Student: The target is the branched-chain-amino-acid transaminase from Opitutae: MPDIILVLPGQSATLPPSSPAFAHGFGLFETMHYAGGQLYFWSDHWARLSRSAGVFGLAVPPEDAVLGALRDLVAEADLSEGVLKLSLLKLAPGDGSDSQLYVYTRPSLTTHGTGRLWLDRAAPIFERSPLAGHKTHNYMETMHRLQLARAQGYDDALRLDSVGHLAETTTANLFFVKTGHLCTPALETGILPGVTRAALLRSRELAIETGSYPPEVLLEAEAVFISNAPRGLQAIGHIEGLPGPGCVGYSRTHPLLEAAQSAYARLRAENAWSLR

The starting minibinder is: DLRFVRELREDDDDDRYRFRVYSYSSGRRFTFVLRDDDGRRFRVNVFSEDPGTTQDDYELSLERDGRHVYVVVRLRQDDGDLEEVADLRVDRRR

Folding the sequences together gives this model.
Amino acid sequence: MPDIILVLPGQSATLPPSSPAFAHGFGLFETMHYAGGQLYFWSDHWARLSRSAGVFGLAVPPEDAVLGALRDLVAEADLSEGVLKLSLLKLAPGDGSDSQLYVYTRPSLTTHGTGRLWLDRAAPIFERSPLAGHKTHNYMETMHRLQLARAQGYDDALRLDSVGHLAETTTANLFFVKTGHLCTPALETGILPGVTRAALLRSRELAIETGSYPPEVLLEAEAVFISNAPRGLQAIGHIEGLPGPGCVGYSRTHPLLEAAQSAYARLRAENAWSLR
Amino acid sequence: DLRFVRELREDDDDDRYRFRVYSYSSGRRFTFVLRDDDGRRFRVNVFSEDPGTTQDDYELSLERDGRHVYVVVRLRQDDGDLEEVADLRVDRRR
């Protein structure tokens, strides 16, 4: 069951309905994997939250206070593995920087086989939105598209940018293998700068092309996979709604997917933050 | 370029799922194109690390799981065992 710890020096724990966080979704969040006393990619998650907070004028509590709250959360929940979350919420109306930060948890991710995606053509992400590239609580549209994909029997929706090029799923960044080359959509498509995606891109073990790709490239892809912080990497077994035949299946194995999985395992070990 | 591989059909006498399967390759990637009697087309891309693998090392079958129908692709291993490497849902929508 999720527990919540408030990390706000000298502020009320109350979040009234008139608050911008509640009324407007004025808030930022992070989702992190925790296992065996280790919090993975903490520095990356904290840096991303802090950058976005600067953009939207939200005050950020001291890092040490947030780490302390995360330790208390893990101890209170007696948590051995799971997902740790941060929410930085705008508290007061007006132009002030007042905020509340909450730390909370949800259960460990279940093991999944290969993923099944639905190409969502009706709701592109808008790469020129001021919210593009930020992990905000303006998240209802994203979750609605996920619901529609799941109602049709798919695990997630694959989204496009406003010019119809590949972007991301509702929960993850997209990667694919084209003619022996590992590719991922560029940040200019308006995607989230995912922590796992960034780790793979800085790996010396992988050569990854970033670019702007029409969905037709997936008709000939050798492999497709997605990434996010809680799950890591997941192979995609098929995509529905591609141009032409409409549905394309993919092998769940490929040497470049295996190389990415190996590189990620090493990067994860190198970026394990002891929360003790 | 496209090579006929086989016909796939459900075992039932009134089988509504029948596909003609064709293949082609590009390097070590093999693509199976499936066409049914209604003009629907499907595609499955598979990849083998073994340079000796050909289209003939892949076996396709039509399998039901509840109310859904799948094309399942298996690769023949050196020991003769078949490893499932891909699947694709092909049942009629709704």
């Amino acid at each position: 069951m999720p527990d919540i710890i408030l990390v706000l020096p000298g502020q009320s724990a109350t979040l009234p309905p008139s608050s911008p966080a509640f009324a407007h979704g004025f808030g930022l969040f992070e989702t992190m994997h925790y296992a065996g006393g280790q919090l993975y990619f903490w520095s990356d998650h904290w840096a991303r939250l802090s950058r976005s907070a600067g953009v939207f004028g939200l005050a950020v509590p001291p890092e040490d206070a947030v780490l302390g709250a995360l330790r208390d959360l893990v101890a209170e929940a007696d948590l051995s593995e799971g997902v740790l979350k941060l929410s930085l919420l705008k508290l007061a109306p007006g132009d002030g920087s007042d905020s509340q930060l909450y730390v909370y948890t949800r259960p460990s991710l279940t093991t999944h086989g290969t993923g099944r995606l639905w190409l969502d053509r009706a709701a592109p992400i808008f790469e020129r939105s001021p919210l593009a590239g930020h992990k905000t609580h303006n998240y209802m549209e994203t979750m609605h598209r996920l619901q529609l994909a799941r109602a049709q029997g798919y695990d997630d929706a694959l989204r496009l940018d406003s010019v119809g090029h590949l972007a991301e799923t509702t929960t993850a960044n997209l990667f694919f293998v084209k003619t022996g080359h590992l590719c991922t959509p560029a940040l200019e498509t308006g995607i989230l700068p995912g922590v796992t995606r960034a780790a793979l891109l800085r790996s010396r073990e992988l050569a990854i092309e970033t670019g702007s790709y029409p969905p037709e490239v997936l008709l000939e892809a050798e492999a497709v996979f997605i990434s996010n912080a809680p799950r890591g990497l997941q192979a995609i077994g098929h995509i529905e709604g591609l141009p032409g035949p409409g549905c394309v299946g993919y092998s769940r194995t490929h040497p470049l997917l295996e190389a990415a999985q190996s590189a990620y395992a090493r990067l994860r070990a190198e970026n394990a933050w002891s929360l003790r | 370029d496209l090579r006929f591989v086989r016909e796939l059909r459900e075992d039932d006498d009134d089988d509504r799922y029948r596909f003609r399967v064709y293949s082609y390759s590009s390097g070590r990637r093999f693509t199976f194109v499936l066409r049914d009697d209604d003009g629907r087309r499907f595609r499955v891309n598979v990849f083998s690390e073994d340079p000796g693998t050909t289209q003939d090392d892949y076996e396709l079958s039509l399998e039901r799981d509840g109310r859904h129908v799948y094309v399942v692709v298996r690769l023949r291993q050196d020991d003769g065992d078949l490893e499932e490497v891909a699947d694709l849902r092909v049942d009629r929508r709704r």

Tutor: All structures here are computed, and every change in binding reflects how a prediction model scores the interface, not a measurement.

Student: What happens with p.Arg41Lys, p.Arg43Leu, p.Ala86Pro and p.Leu88Phe in the binder?

Tutor: The design ranks far lower and is dropped. It cannot be placed reliably, so only the old contacts are known. Binder Arg43 pairs its backbone with target Cys247 and Gly249 and forms a salt bridge to Glu220, which leucine cannot do. Proline may also disrupt the strand at 86.

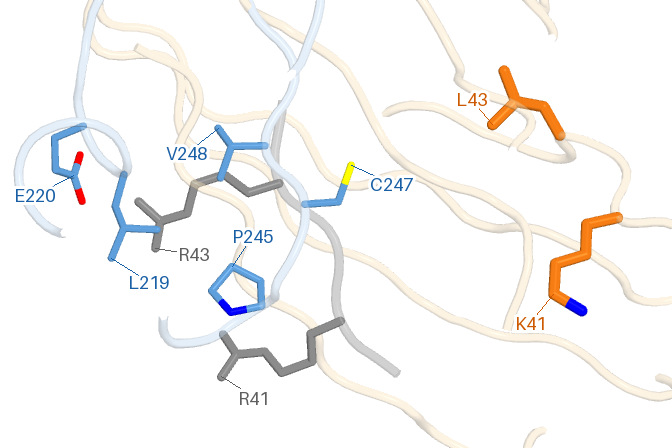
p.Arg43Leu and p.Arg41Lys on the earlier pose near target Glu220 and Pro245, with old side chains gray, new ones orange and target residues blue. Each close-up shows one of several predicted models, with close polar atoms joined by dashes; only those that persist from model to model count as bonds in the text.

Student: And p.Asp87Ser?

Tutor: It ranks higher and becomes the working design. Aspartate only grazes target Gly237, His238 and Arg252, and serine just Gly237, so the contacts don't explain the gain.

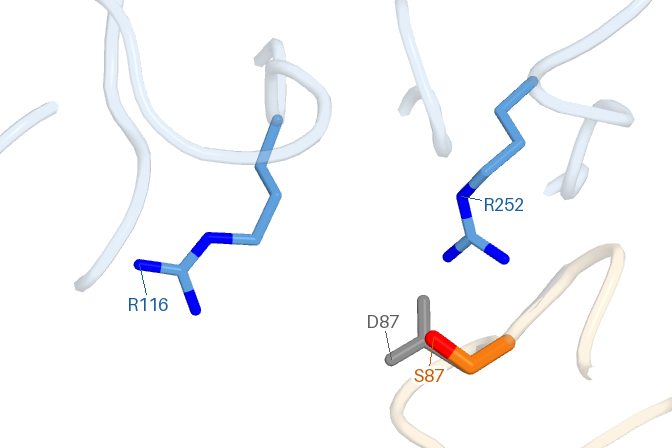
p.Asp87Ser with target Arg116 and Arg252.

Student: What about p.Arg29Tyr, p.Val44Leu, p.Asn45Tyr and p.Leu88His?

Tutor: The modelled interaction gets much weaker, with no dependable pose. Binder Asn45 hydrogen-bonds to the backbone of target Leu219 and Ala221, and a bulky tyrosine probably cannot copy that, though any of these mutations could contribute.

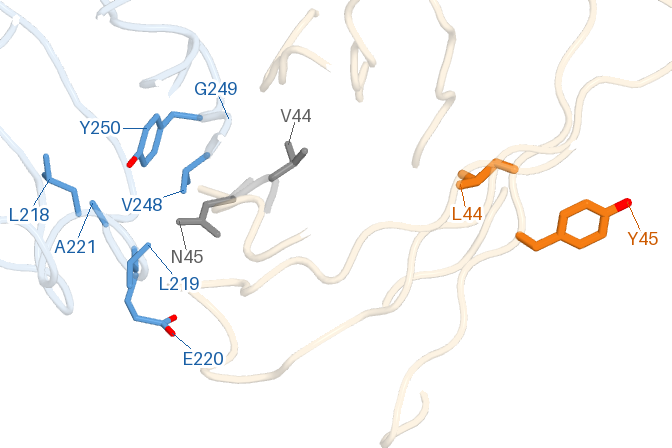
p.Asn45Tyr and p.Val44Leu on the earlier pose, near target Leu219, Ala221 and Gly249.

Student: How do p.Phe47Met, p.Ala86Val and p.Arg89Leu fare?

Tutor: They are far inferior by the score, and the binder's placement becomes uncertain. Its Phe47 rests against target Glu222, His254 and Pro255, where a flat ring may fit better than flexible methionine. The other mutations cloud that inference.

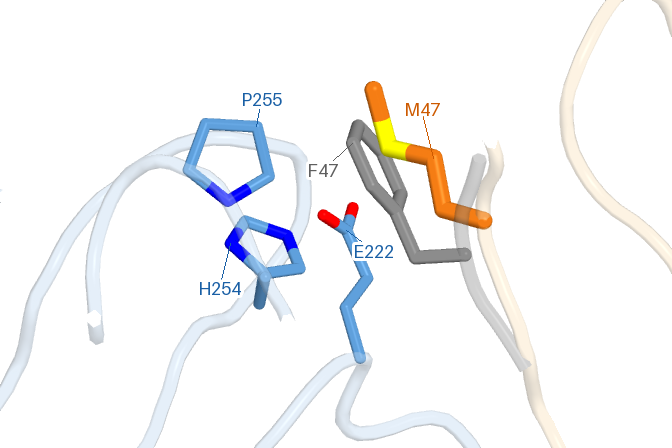
p.Phe47Met with target Glu222, His254 and Pro255.

Student: Suppose we combine p.Phe42Ile, p.Asn45Leu, p.Val46Tyr and p.Ser87Tyr.

Tutor: That is expected to be a much weaker binder, and no convincing complex emerges. Leucine lacks the hydrogen-bonding amide of binder Asn45, while the changes at 42 and 46 alter side chains lying against target Cys247 and Ser251.

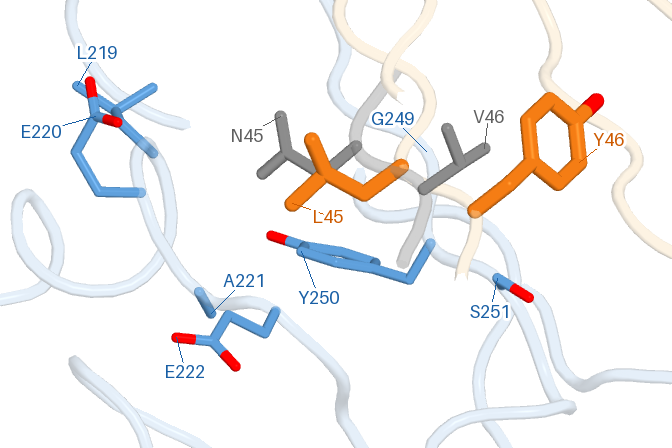
p.Asn45Leu and p.Val46Tyr near target Leu219, Ala221 and Ser251.

Student: What does p.Arg41Leu do?

Tutor: It is computed to be favorable and joins the working design. Both side chains lie against target Pro245, and binder Leu88 now also reaches target Gly249. A nonpolar leucine plausibly suits the proline ring better than a charged arginine.

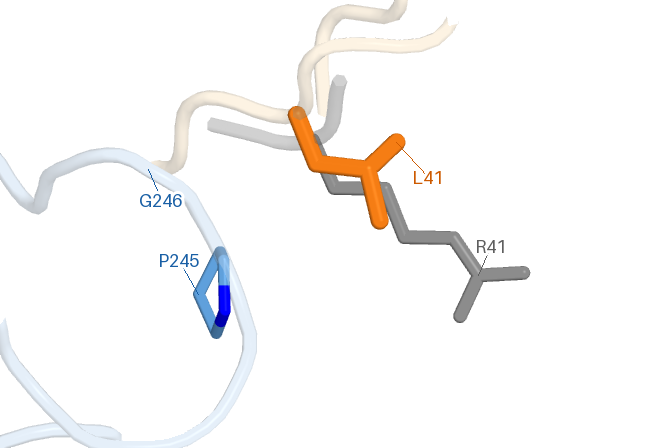
p.Arg41Leu with target Pro245 and Gly246.

Student: And p.Ala86Gly?

Tutor: This design ranks far lower and has no trustworthy pose. Binder Ala86 sits in a strand, against target Ser251. Glycine removes its methyl group and loosens the backbone, either of which might explain the loss.

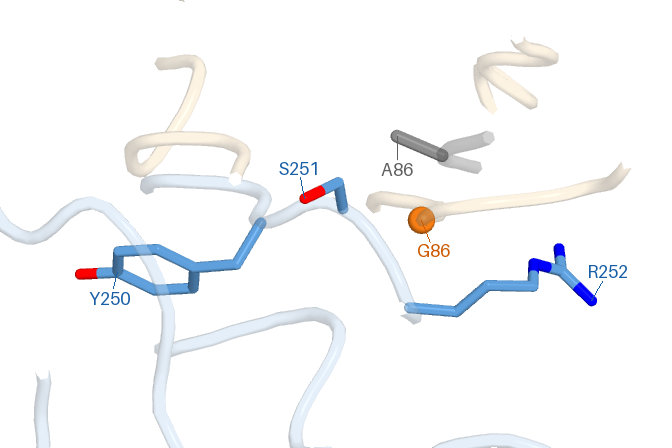
p.Ala86Gly on the earlier pose, beside target Tyr250, Ser251 and Arg252.

Student: What comes of p.Arg43Gln, p.Gly52Arg, p.Ser87Asp and p.Leu88Val?

Tutor: The modelled interaction gets stronger, and all are carried forward. Binder Gln43 keeps the strand pairing but trades the salt bridge with target Glu220 for a hydrogen bond to the Leu219 backbone. The restored Asp87 now hydrogen-bonds to target His238 and forms a salt bridge with Arg252. Binder Val88 still touches target Cys247 and Gly249, while Arg52 makes no lasting contact. Credit belongs to the group, especially as serine earlier outranked aspartate at 87.

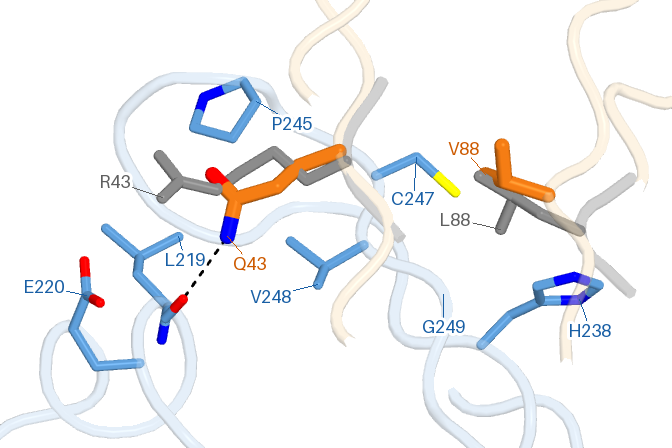
p.Arg43Gln and p.Leu88Val with target Leu219, Glu220, His238 and Cys247.

Student: How about p.Tyr24Gln, p.Leu41Tyr, p.Gln43Asn and p.Glu49Thr?

Tutor: Together they are computed to be strongly unfavorable. Binder Tyr41 adds contact with target Gly244 and a backbone bond to Gly246. However, position 24 loses its hydrogen bond to target Glu220, and Asn43, shorter than glutamine, no longer bonds to Leu219. Those losses may outweigh the additions.

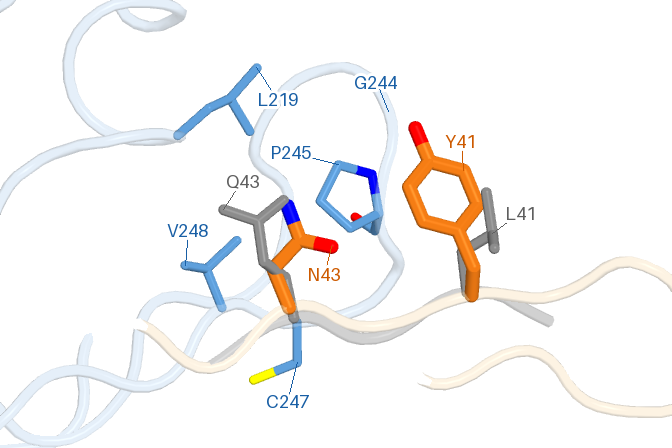
p.Gln43Asn and p.Leu41Tyr with target Leu219, Gly244 and Pro245.

Student: And p.Glu49Asp, p.Glu84Gln and p.Ala86Ile?

Tutor: The design ranks much lower. Neutral Gln84 gives up the salt bridge to target Arg252. Binder Ile86 presses on target Gly249, Tyr250 and Ser251, while Val85 loses its backbone bonds to Arg252. The larger side chain may be prying that strand away.

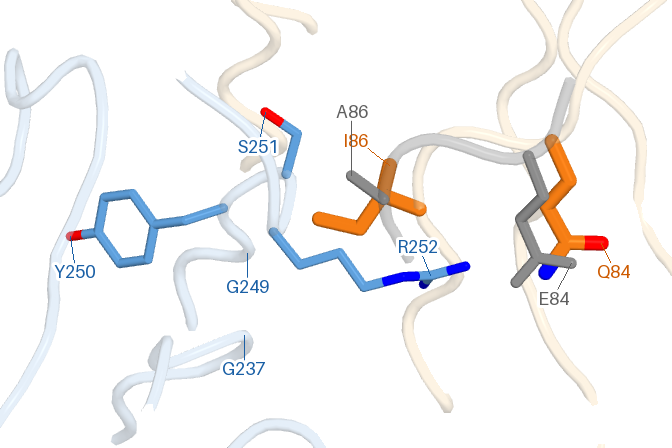
p.Ala86Ile and p.Glu84Gln near target Gly249, Tyr250, Ser251 and Arg252.

Student: What if the mutations are p.Gln43Asn, p.Ala86Leu and p.Arg89Ser?

Tutor: A far weaker binder is expected, and its position is unresolved. Serine removes a positive charge near target Arg116, which ought to help, but shortening 43 or enlarging 86 may cost more.

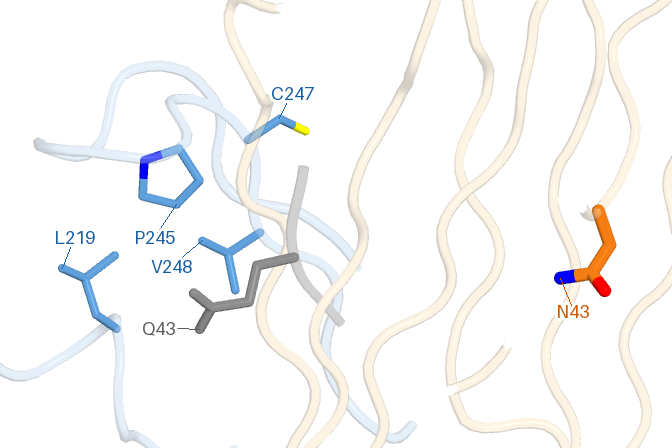
p.Gln43Asn on the earlier pose, near target Leu219, Pro245 and Val248.

Student: What about p.Val44Leu, p.Glu49Arg and p.Ala86Asp?

Tutor: By the score, this is greatly inferior, even though binder Arg49 turns repulsion from target Glu258 into a salt bridge. Binder Asp86 pushes against target Tyr250 and Ser251, and Leu44 only brushes Gly249. Target Arg252 loses its bonds to binder Val85 and Asp87, again suggesting crowding at 86.

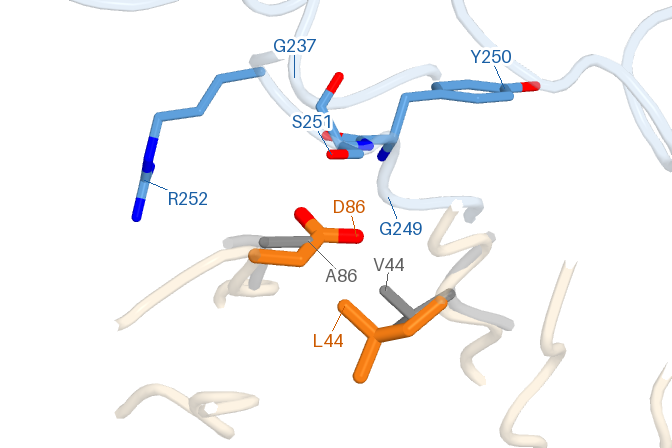
p.Ala86Asp and p.Val44Leu near target Gly249, Tyr250, Ser251 and Arg252.

Student: How do p.Ser48Asn, p.Glu49Pro and p.Thr53Val compare?

Tutor: They rank higher and enter the working design. Binder Pro49 keeps the contact with target Pro255 without placing a negative charge near Glu258, and may stiffen its loop. Positions 48 and 53 have no consistent target contact before or after, but could still contribute.

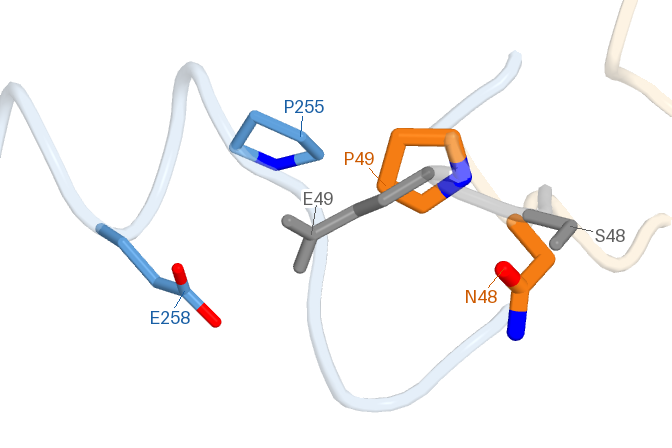
p.Glu49Pro and p.Ser48Asn with target Pro255 and Glu258.

Student: And p.Arg29Met?

Tutor: The modelled interaction is essentially unchanged, so arginine stays. Methionine still lies against target Glu220 and Glu222, but the salt bridge and the hydrogen bonds to Glu220, including binder Tyr24's, disappear. Those polar links seem dispensable here.

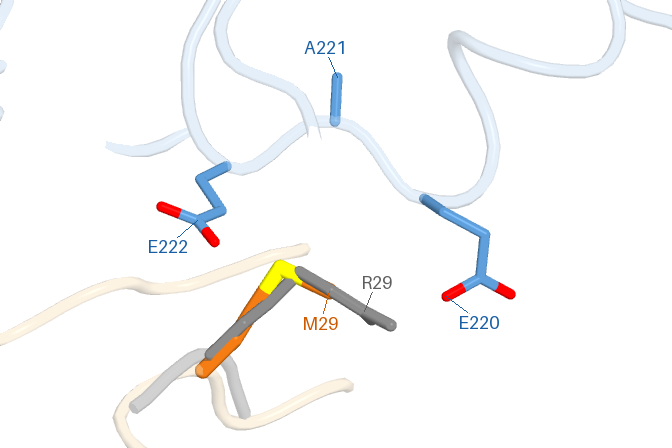
p.Arg29Met with target Glu220, Ala221 and Glu222.

Student: What follows from p.Gln43Trp, p.Asn45Thr, p.Phe47Ser and p.Glu84Gln?

Tutor: The design ranks far lower, without a credible docking position. The binder gives up the amides that bond to target Leu219, the ring against His254 and Pro255, and a charge facing Arg252. Their separate costs are unknown.

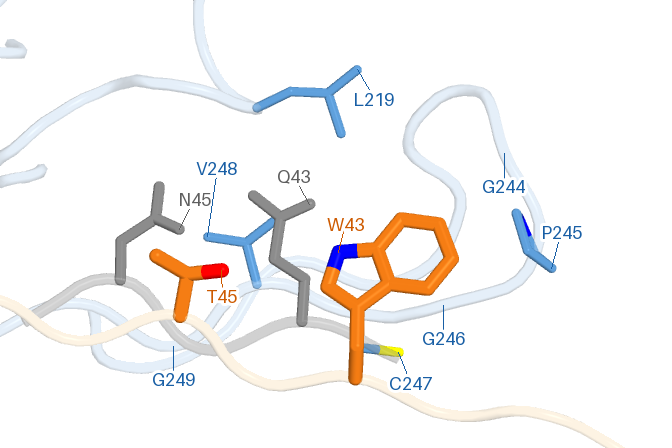
p.Gln43Trp and p.Asn45Thr near target Leu219, Pro245 and Gly249.

Student: And p.Val88Ser?

Tutor: It ranks about level, and valine is kept. Serine only skims target Cys247, Val248 and Gly249, where valine sits snugly, so close nonpolar contact there appears optional.

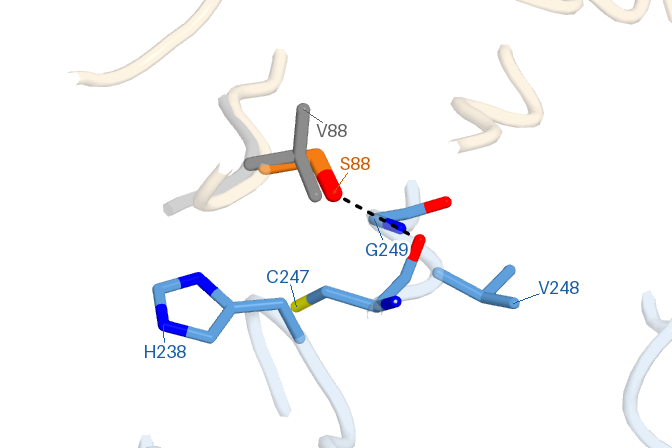
p.Val88Ser with target His238, Cys247, Val248 and Gly249.

Student: What about p.Arg29Gln, p.Asn45Asp, p.Pro49Ser and p.Asp87Asn?

Tutor: The combination is computed to be highly unfavorable, leaving the pose in doubt. Unlike binder Asn45, aspartate has no side-chain hydrogen to donate to the target backbone at Leu219 and Ala221. Neutral Asn87 also cannot form a salt bridge with target Arg252. Neither effect is isolated.

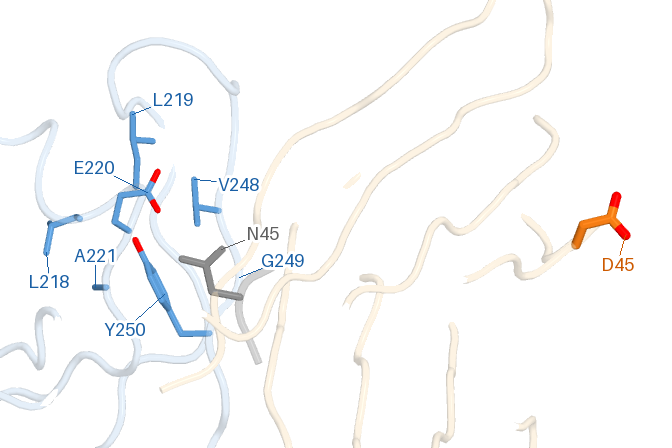
p.Asn45Asp on the earlier pose, near target Leu219, Glu220 and Ala221.

Student: Which design is best overall?

Tutor: The working design, which ranks far above the start and has a confidently predicted interface. It carries p.Arg41Leu, p.Arg43Gln, p.Ser48Asn, p.Glu49Pro, p.Gly52Arg, p.Thr53Val and p.Leu88Val: DLRFVRELREDDDDDRYRFRVYSYSSGRRFTFVLRDDDGRLFQVNVFNPDPRVTQDDYELSLERDGRHVYVVVRLRQDDGDLEEVADVRVDRRR

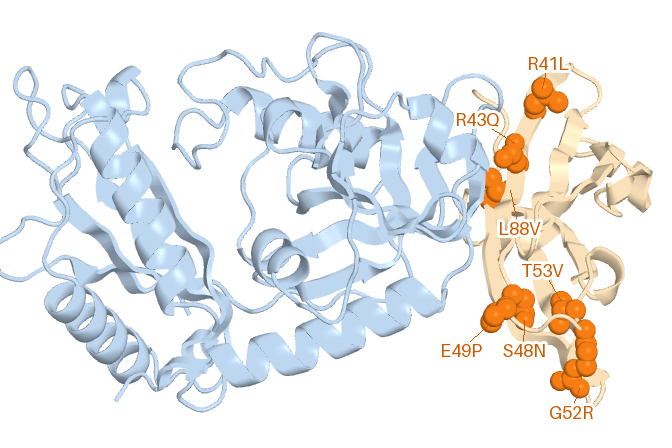
The final complex, target pale blue and binder pale orange, with side chains that differ from the start as orange spheres.

Student: So what does this target want from a binder?

Tutor: The predictions favor a binder strand, residues 41 to 47, pairing with the target backbone from Gly246 to Ser251. Along it they favor leucine at 41 against target Pro245, glutamine at 43 and asparagine at 45 bonding to the backbone around Leu219, and phenylalanine at 47 against His254 and Pro255. Proline suits 49, beside target Pro255. On another binder strand, the best design holds target Arg252 through Val85's backbone and acidic side chains at 84 and 87. Positions 29 and 88 tolerate methionine and serine, respectively.

The predictions argue against replacing binder Ala86: glycine alone ranks far lower, as does every design with a larger residue there. The same goes for every design replacing Asn45 or Phe47. Apart from that glycine, these warnings rest on combined mutations, as does the support for Gln43 and Pro49.